Student: The target is a NUDIX domain-containing protein from Marinilabiliaceae.

Target sequence: MDGSFNIRVYGLCVREGYILLSDEVFQGIEMTKFPGGGLEYGEGTVACLHREFEEERIGKVRSLTHYYTTDFFQAALFFEKTQLLSIYYLVDVEPRADFPVCNRAQFSLGSGGQQLRWVRLQELRAEDLTFPIDRKVVELLQSDAALLS

Starting minibinder: SKNAEILEILNKFQAAYEAGDKAKAREYLKQFLPFSEEDLLHVMGVYALAQGSRELTEKDKASIRKEYQAFRKQYGVSDSDQ

In silico complex, binder last:
Amino acid sequence: MDGSFNIRVYGLCVREGYILLSDEVFQGIEMTKFPGGGLEYGEGTVACLHREFEEERIGKVRSLTHYYTTDFFQAALFFEKTQLLSIYYLVDVEPRADFPVCNRAQFSLGSGGQQLRWVRLQELRAEDLTFPIDRKVVELLQSDAALLS
Amino acid sequence: SKNAEILEILNKFQAAYEAGDKAKAREYLKQFLPFSEEDLLHVMGVYALAQGSRELTEKDKASIRKEYQAFRKQYGVSDSDQ
């Protein structure tokens, strides 16, 4: 088998019509993503999300429900024979801190930094997320009347 | 910013590539030509690792360069298209 898989697990933390975003600077490049990260060998996707939320100091995951898994070929472009699989859970979290409500991306911590913020889901646009798969998830969320209300 | 411009072109190229739209894929590959190779490889590397957690090695950069040139060949994009 010549190819490899990069499996990503993300939390959609929706509370009172707000959703949690992560503004990150990685190697000098600013990006806005949902909180989460890469699945490691030896853990399941639920354990992965618990671990990522603790590592990122977001909070304790109290419960989660599967929301979306990419169902098409998602290439990691410009990386030899690597395929992405992205898995999203709706998450009920006990936040470690009061993250600000802010519609503007925050990159003031510089490279290696992560800044979490709440945005009103009804006002979130796909282009507010950096990567195409996250933009698709925004579109799914915007069509989900139960989450908007 | 220059990095943000490259990222948006990468997003458009990815969408065209996934859709099998060869004309648009070629169009977006041509839009990389004004940027320096150093800037392109850096942003492409971060984009390829997307949600990754490790630094790019020189081996990674060489591989990314190879893949970028392969895409240019596949879609018929050369320096003369600048």

All structures and effects on binding here are computed predictions, not measurements.

What does Leu7Ile + His42Asn + Ser63Glu do to the starting binder, our first reference?

Tutor: Predicted binding is essentially unchanged, so the reference stays. Ile7 in helix 1 settles against target Thr130, while Asn42 in helix 3 gives up histidine's hydrogen bond to the target's Gln27 backbone. Glu63 in helix 4 finds no lasting partner. Gains and losses may cancel.

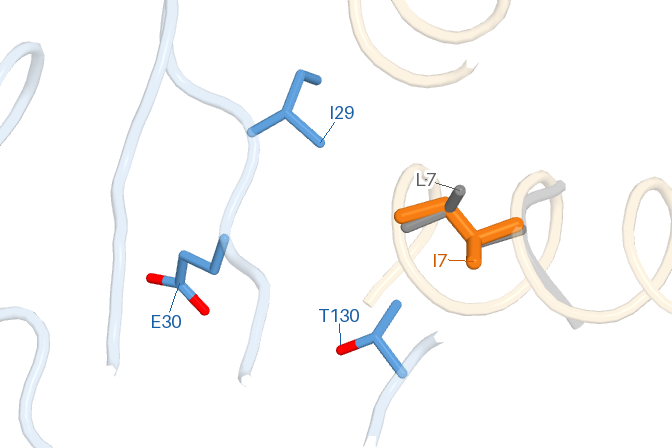
Leu7Ile beside target Ile29, Glu30 and Thr130, with the old side chain gray, the new one orange and target residues blue. Throughout, dashed lines are the polar contacts of just the one model drawn; a bond that most other predictions lack is treated as absent in the text.

Student: And Val43Phe + Ala48Val + Asp60Trp?

Tutor: That is a far poorer predicted binder, with no reliable placement on the target. In helix 3, Val43 rested on target Ile29 and Ala48 on target Phe79. All three replacements are bulkier, so crowding is plausible.

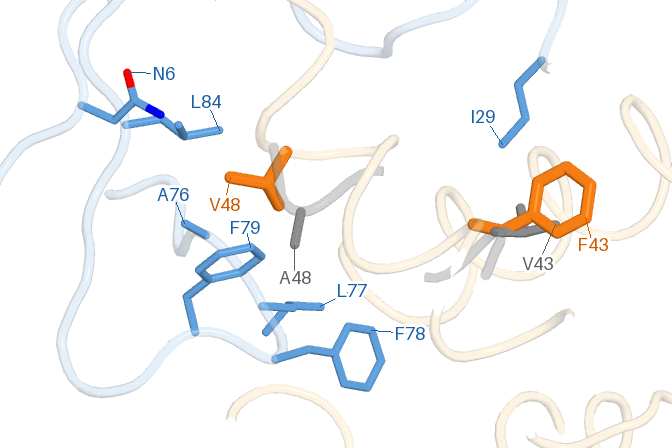
Ala48Val and Val43Phe with target Ile29 and Ala76 to Phe79.

Student: What about Gln14Phe + Tyr17Asp + Ala50Val + Arg54Tyr?

Tutor: It is predicted to impair binding severely. Helix 1 loses Gln14's hydrogen bond to the target's Ala75 backbone and Tyr17's contact with target Leu77, a greasy partner ill suited to aspartate. In the binder's loop, Val50 gains contacts, apparently too little compensation, and Tyr54 holds nothing.

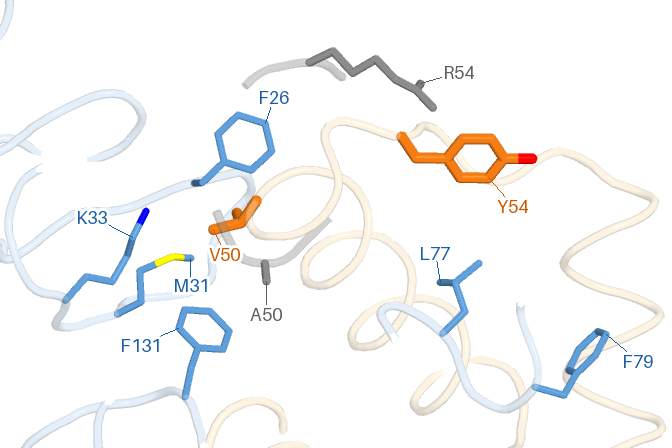
Ala50Val and Arg54Tyr with target Phe26, Met31, Lys33 and Phe131.

Student: How does Lys22Glu + Ala48Ser + Glu67Gln fare?

Tutor: Predicted binding is improved, making this the new reference. Ser48 keeps alanine's contact with target Phe79, adds Ala76 and hydrogen-bonds to the Phe78 backbone, a good use of a small hydroxyl. Gln67 in helix 4 stays on target Phe78 and removes a negative charge near Glu80. Either could help, while position 22 stays off the interface.

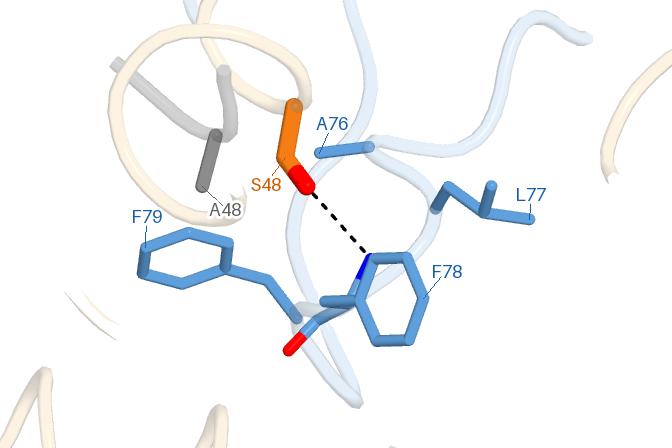
Ala48Ser beside target Ala76, Leu77, Phe78 and Phe79.

Student: Next, His42Asn + Val46Leu + Gly52Ala?

Tutor: This is far inferior by the score, and its docking is uncertain. His42 and Val46 both lay against target Ile29. Asn42 was tolerated earlier, so I suspect the larger side chains at 46 and loop position 52, or the combination.

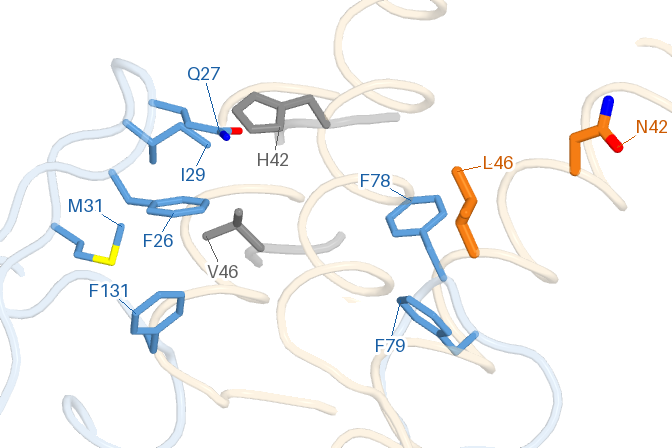
His42Asn and Val46Leu overlaid on the reference's pose, near target Phe26, Gln27 and Ile29.

Student: What happens with His42Tyr + Ser48Ala + Leu49Val + Tyr68Arg?

Tutor: Predicted binding is sharply reduced. Tyr42 preserves histidine's contacts, but Ala48 cannot hydrogen-bond through its side chain, Val49 leaves target Asn6 and Phe79, and Arg68 in helix 4 abandons target Phe78. Loosening the hold on these aromatic rings probably costs most.

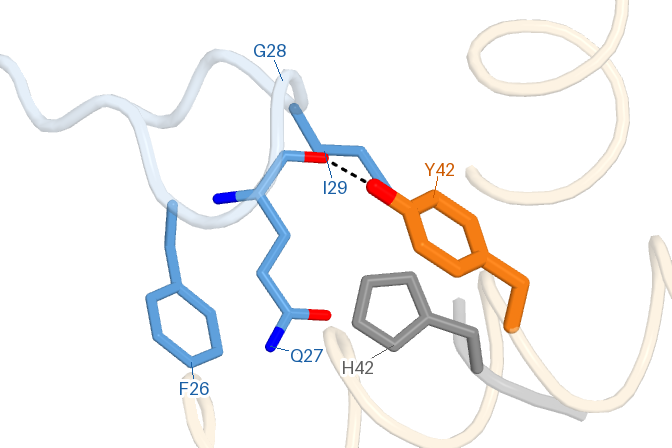
His42Tyr beside target Phe26, Gln27, Gly28 and Ile29.

Student: And Leu10Gly + Glu18Val + Asp60Asn + Gln67Leu?

Tutor: The set is predicted to be very harmful. Gly10 removes the leucine that covered target Phe78 and may destabilize helix 1. Asn60 only grazes target Phe79, and Val18 has no partner. Leu67 reaches both rings, evidently without making up the loss.

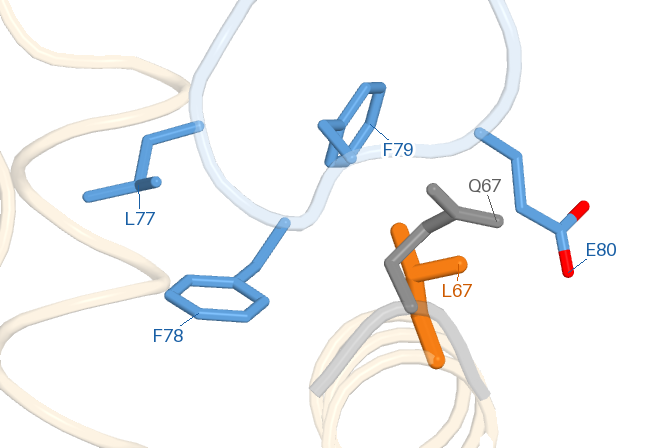
Gln67Leu with target Leu77, Phe78, Phe79 and Glu80.

Student: What of Val46Leu + Ala50Gly + Gly52Ala?

Tutor: It is a poorer predicted binder. Leu46 adds target Phe26, but Gly50 loses alanine's contact with target Phe131, and binder Gln51 lets go of target Arg8. Ala52 appears in another unfavorable set, so the loop may need glycine's flexibility there.

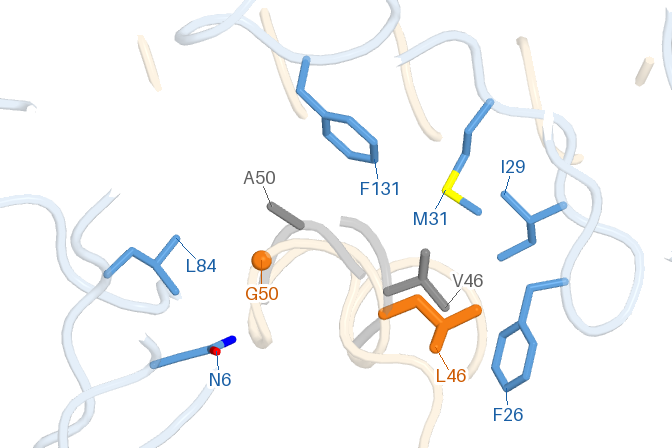
Val46Leu and Ala50Gly with target Phe26, Ile29, Met31 and Phe131.

Student: How about Met44Tyr + Ile64Asn + Gln67His?

Tutor: By the score it is much inferior. Tyr44 in helix 3 hydrogen-bonds to the target backbone from Ala76 to Phe78, but binder Ser48 loses its bond there. His67 stays on target Phe78, while polar Asn64 in helix 4 leaves it. New hydrogen bonds may not repay lost hydrophobic packing.

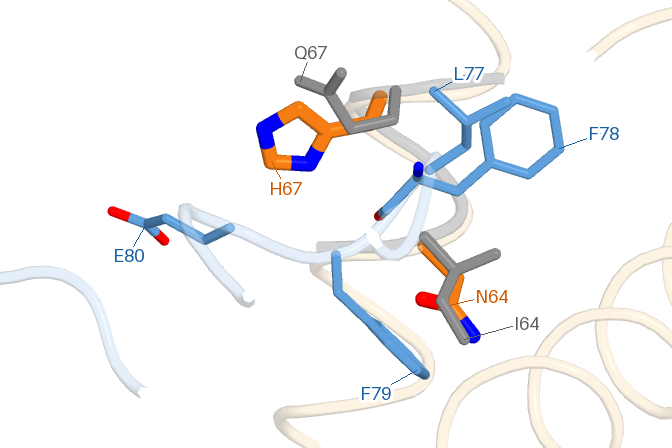
Gln67His and Ile64Asn with target Leu77 to Glu80.

Student: And Gln14His + His42Ser + Leu49Trp?

Tutor: These are predicted to impair binding. His14 stays on target Leu77, but short Ser42 loses the bond to target Gln27. Trp49 spreads over target Asn6, Phe79 and Thr82, and its bulk may shift the binder's loop, where Gln51 releases target Arg8.

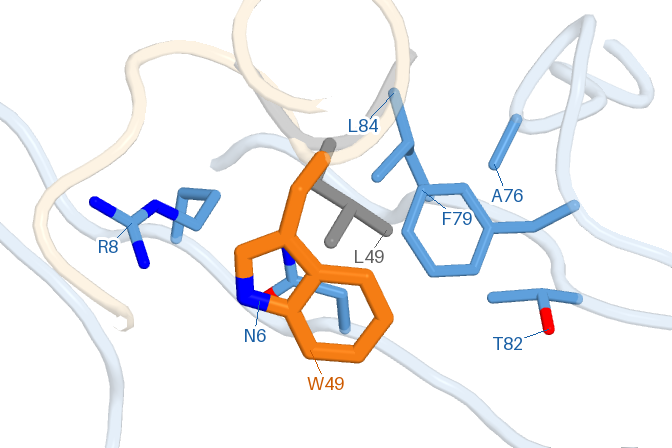
Leu49Trp with target Asn6, Arg8, Phe79 and Thr82.

Student: What does Ala50Gly + Gln51Gly + Ser63Glu + Phe71His give?

Tutor: A better predicted binder, which becomes the reference. Gly51 trades glutamine's bonds to target Asn6 and Arg8 for a backbone bond to Lys33, and Gly50 makes only glancing contacts. His71 in helix 4 keeps a ring on target Phe78 and adds a hydrogen bond to the Leu77 backbone. Glu63 lies against target Phe79 and Glu80, despite the like charge. No single mutation can be credited.

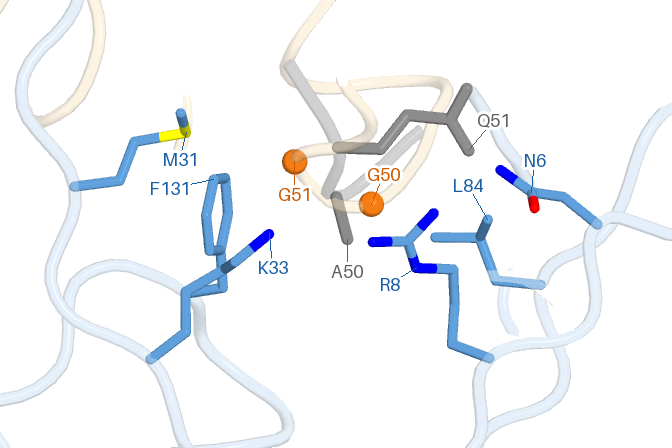
Ala50Gly and Gln51Gly with target Asn6, Arg8, Lys33 and Phe131.

Student: Then Val46Leu + Ser53Gly + Glu58Pro?

Tutor: They are predicted to be harmless but no help, so the reference stands. Leu46 touches target Phe26, Ile29 and Met31 just as valine does, Gly53 eases off Phe26, and Pro58 is away from the interface. Leucine's tolerance here strengthens the suspicion against Ala52.

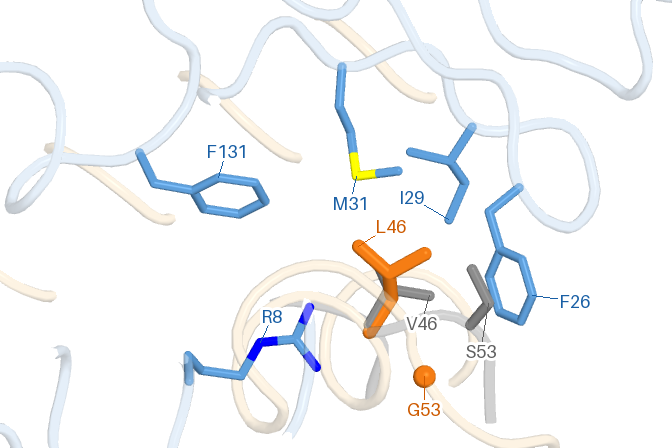
Val46Leu and Ser53Gly with target Arg8, Phe26, Ile29 and Met31.

Student: What about Leu7Ala + Phe13Met + Leu49Asn + Lys66Gly?

Tutor: Predicted binding is greatly reduced. Gly66 removes a salt bridge to target Glu80 and may weaken helix 4, while Ala7 falls out of reach. Met13 keeps target Leu77 and Phe78, and Asn49 adds a bond to target Asn6, so those look less likely causes.

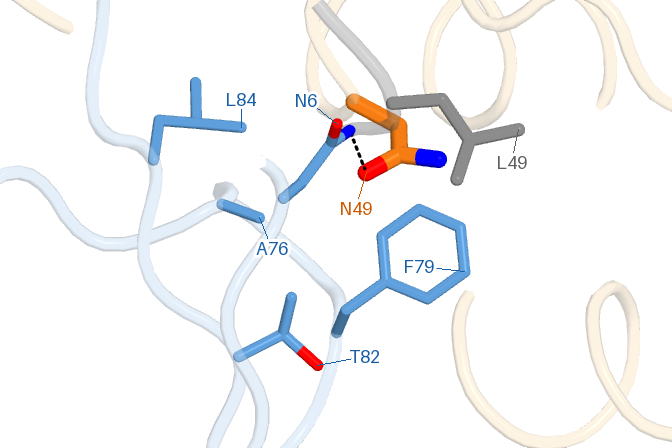
Leu49Asn with target Asn6, Ala76, Phe79 and Thr82.

Student: And Leu7Ile + Leu49Arg + Ile64Val?

Tutor: This trio is predicted to be helpful and becomes the reference. Ile7 gains target Thr130. Arg49 retains the backbone bond to target Asn6 and leans on Phe79, as its long aliphatic stem allows. Val64 still covers target Phe78 and Phe79. Binder Ser48 also gains a bond to the target's Leu77 backbone, so the benefit may be partly indirect.

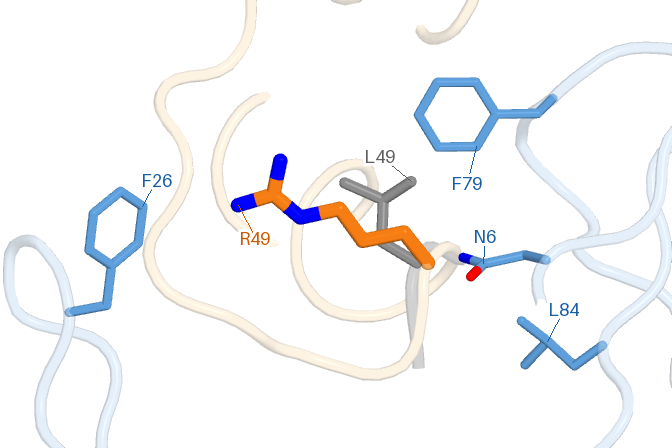
Leu49Arg with target Asn6, Phe26, Phe79 and Leu84.

Student: How does Asn11Glu + Glu55Met + Leu56Lys do?

Tutor: It is a much poorer predicted binder. Glu11 in helix 1 forms a salt bridge with target Arg135 but surrenders asparagine's bond to the Thr130 backbone and its contact with Pro132. In the loop, Met55 loses the bond to target Gln27, and Lys56 touches nothing steadily. The original hydrogen bonds may be worth more than the charge pair.

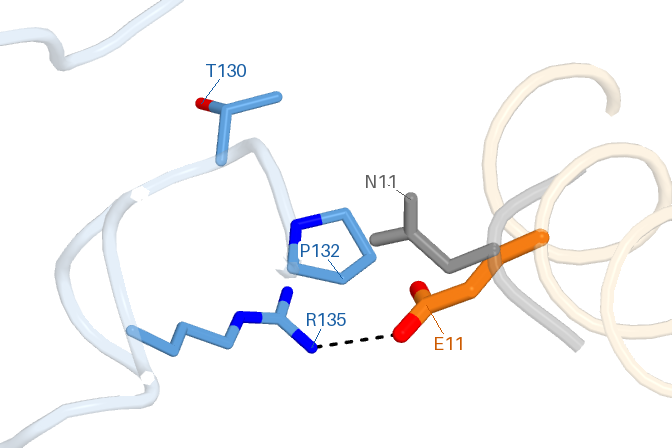
Asn11Glu with target Thr130, Pro132 and Arg135.

Student: What about Ser48Ala + Gly50Ala + Glu55Asn + Asp60Glu?

Tutor: Binding is predicted to be strongly impaired. Ala50, Asn55 and Glu60 keep their predecessors' contacts, whereas Ala48 loses the bonds to the target's Leu77 and Phe78 backbone. That points toward the serine hydroxyl, without isolating it.

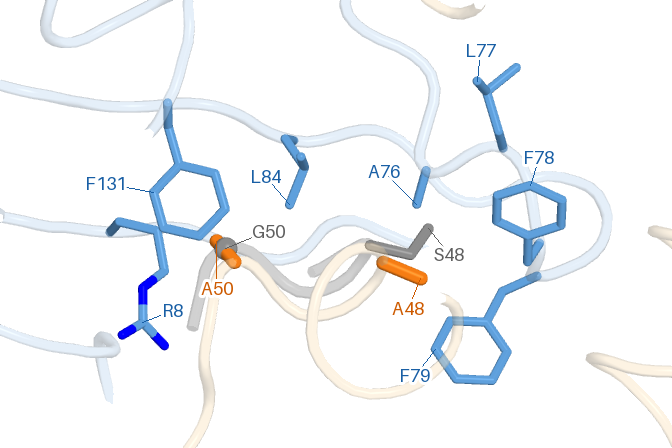
Ser48Ala and Gly50Ala with target Arg8, Ala76 to Phe79 and Phe131.

Student: And Asn3Gln + His42Leu + Ser48Phe?

Tutor: The result is far inferior by the score. Phe48 lies along target Ala76 to Phe79 without serine's hydrogen bonds. Gln3 in helix 1 and Leu42 likewise lose bonds to the target backbone, at Gly28 and Gln27. Packing alone seems a poor substitute.

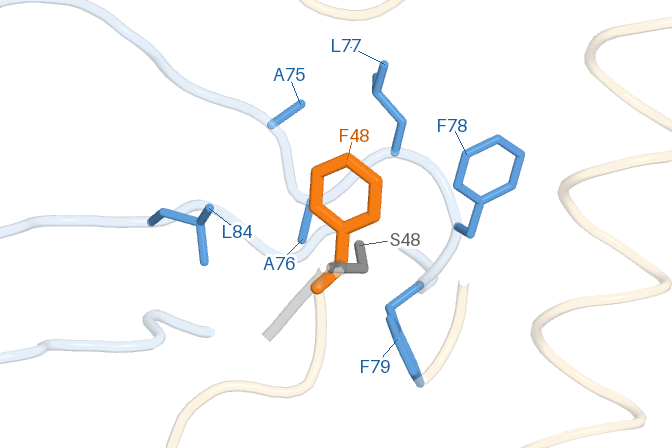
Ser48Phe with target Ala75 to Phe79 and Leu84.

Student: What does Ile7Gln + Glu18Ile + His42Ala + Glu63Asp do?

Tutor: It is predicted to be highly harmful. Gln7 swaps target Thr130 for a bond to the Glu30 backbone, Ala42 loses target Gln27, and Ile18 has no partner. Asp63 seems too short to keep glutamate's hold on target Phe79 and Glu80.

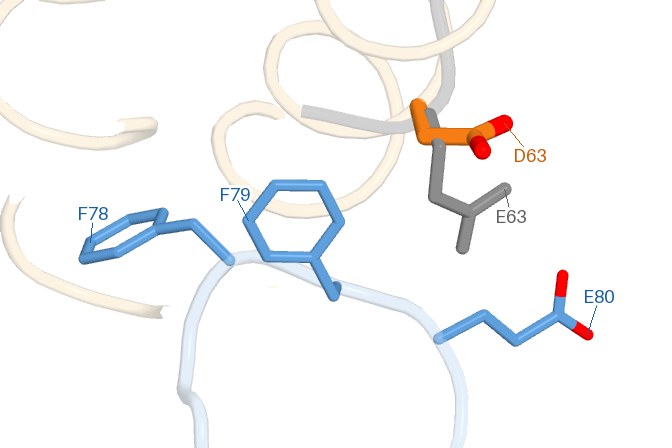
Glu63Asp with target Phe78, Phe79 and Glu80.

Student: Which design is best overall?

Tutor: The reference from the Leu7Ile + Leu49Arg + Ile64Val round. It is a far better predicted binder than the start, with a confidently modelled interface.

Final sequence: SKNAEIIEILNKFQAAYEAGDEAKAREYLKQFLPFSEEDLLHVMGVYSRGGGSRELTEKDKAEVRKQYQAHRKQYGVSDSDQ

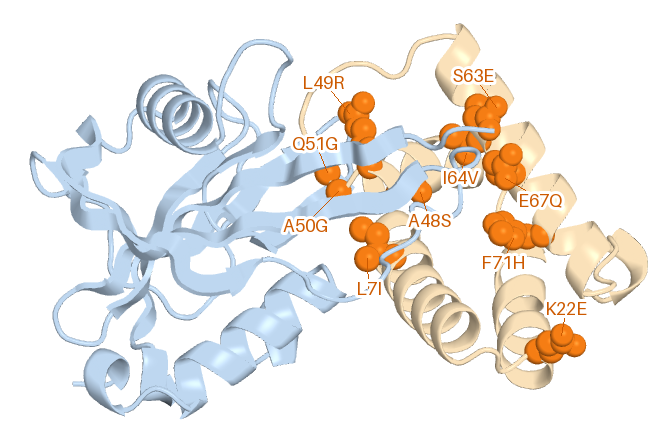
The final complex, with the target pale blue, the binder pale orange and side chains that differ from the start as orange spheres.

Student: So what does this target want?

Tutor: The predictions favor surrounding its Leu77, Phe78 and Phe79 with hydrophobic and aromatic binder residues: Leu10, Phe13, Tyr17, Met44, Val64 and Tyr68. That target loop's backbone suits well-placed hydrogen bonders, namely Gln14, His71 and the small Ser48. Binder Lys66 and Glu63 engage target Glu80, and Arg49 rests on Phe79.

Elsewhere, they favor aliphatic side chains at binder 43 and 46 against target Ile29, Ile7 and Asn11 at target Thr130, His42 and Glu55 at target Gln27, and a flexible glycine stretch at binder 50 to 52.

They disfavor sets that strip the hydroxyl from binder 48, add a side chain at 52, put glycine at helical contacts, or make 17, 64 or 68 strongly polar. Since mutations came in groups, each preference remains an inference.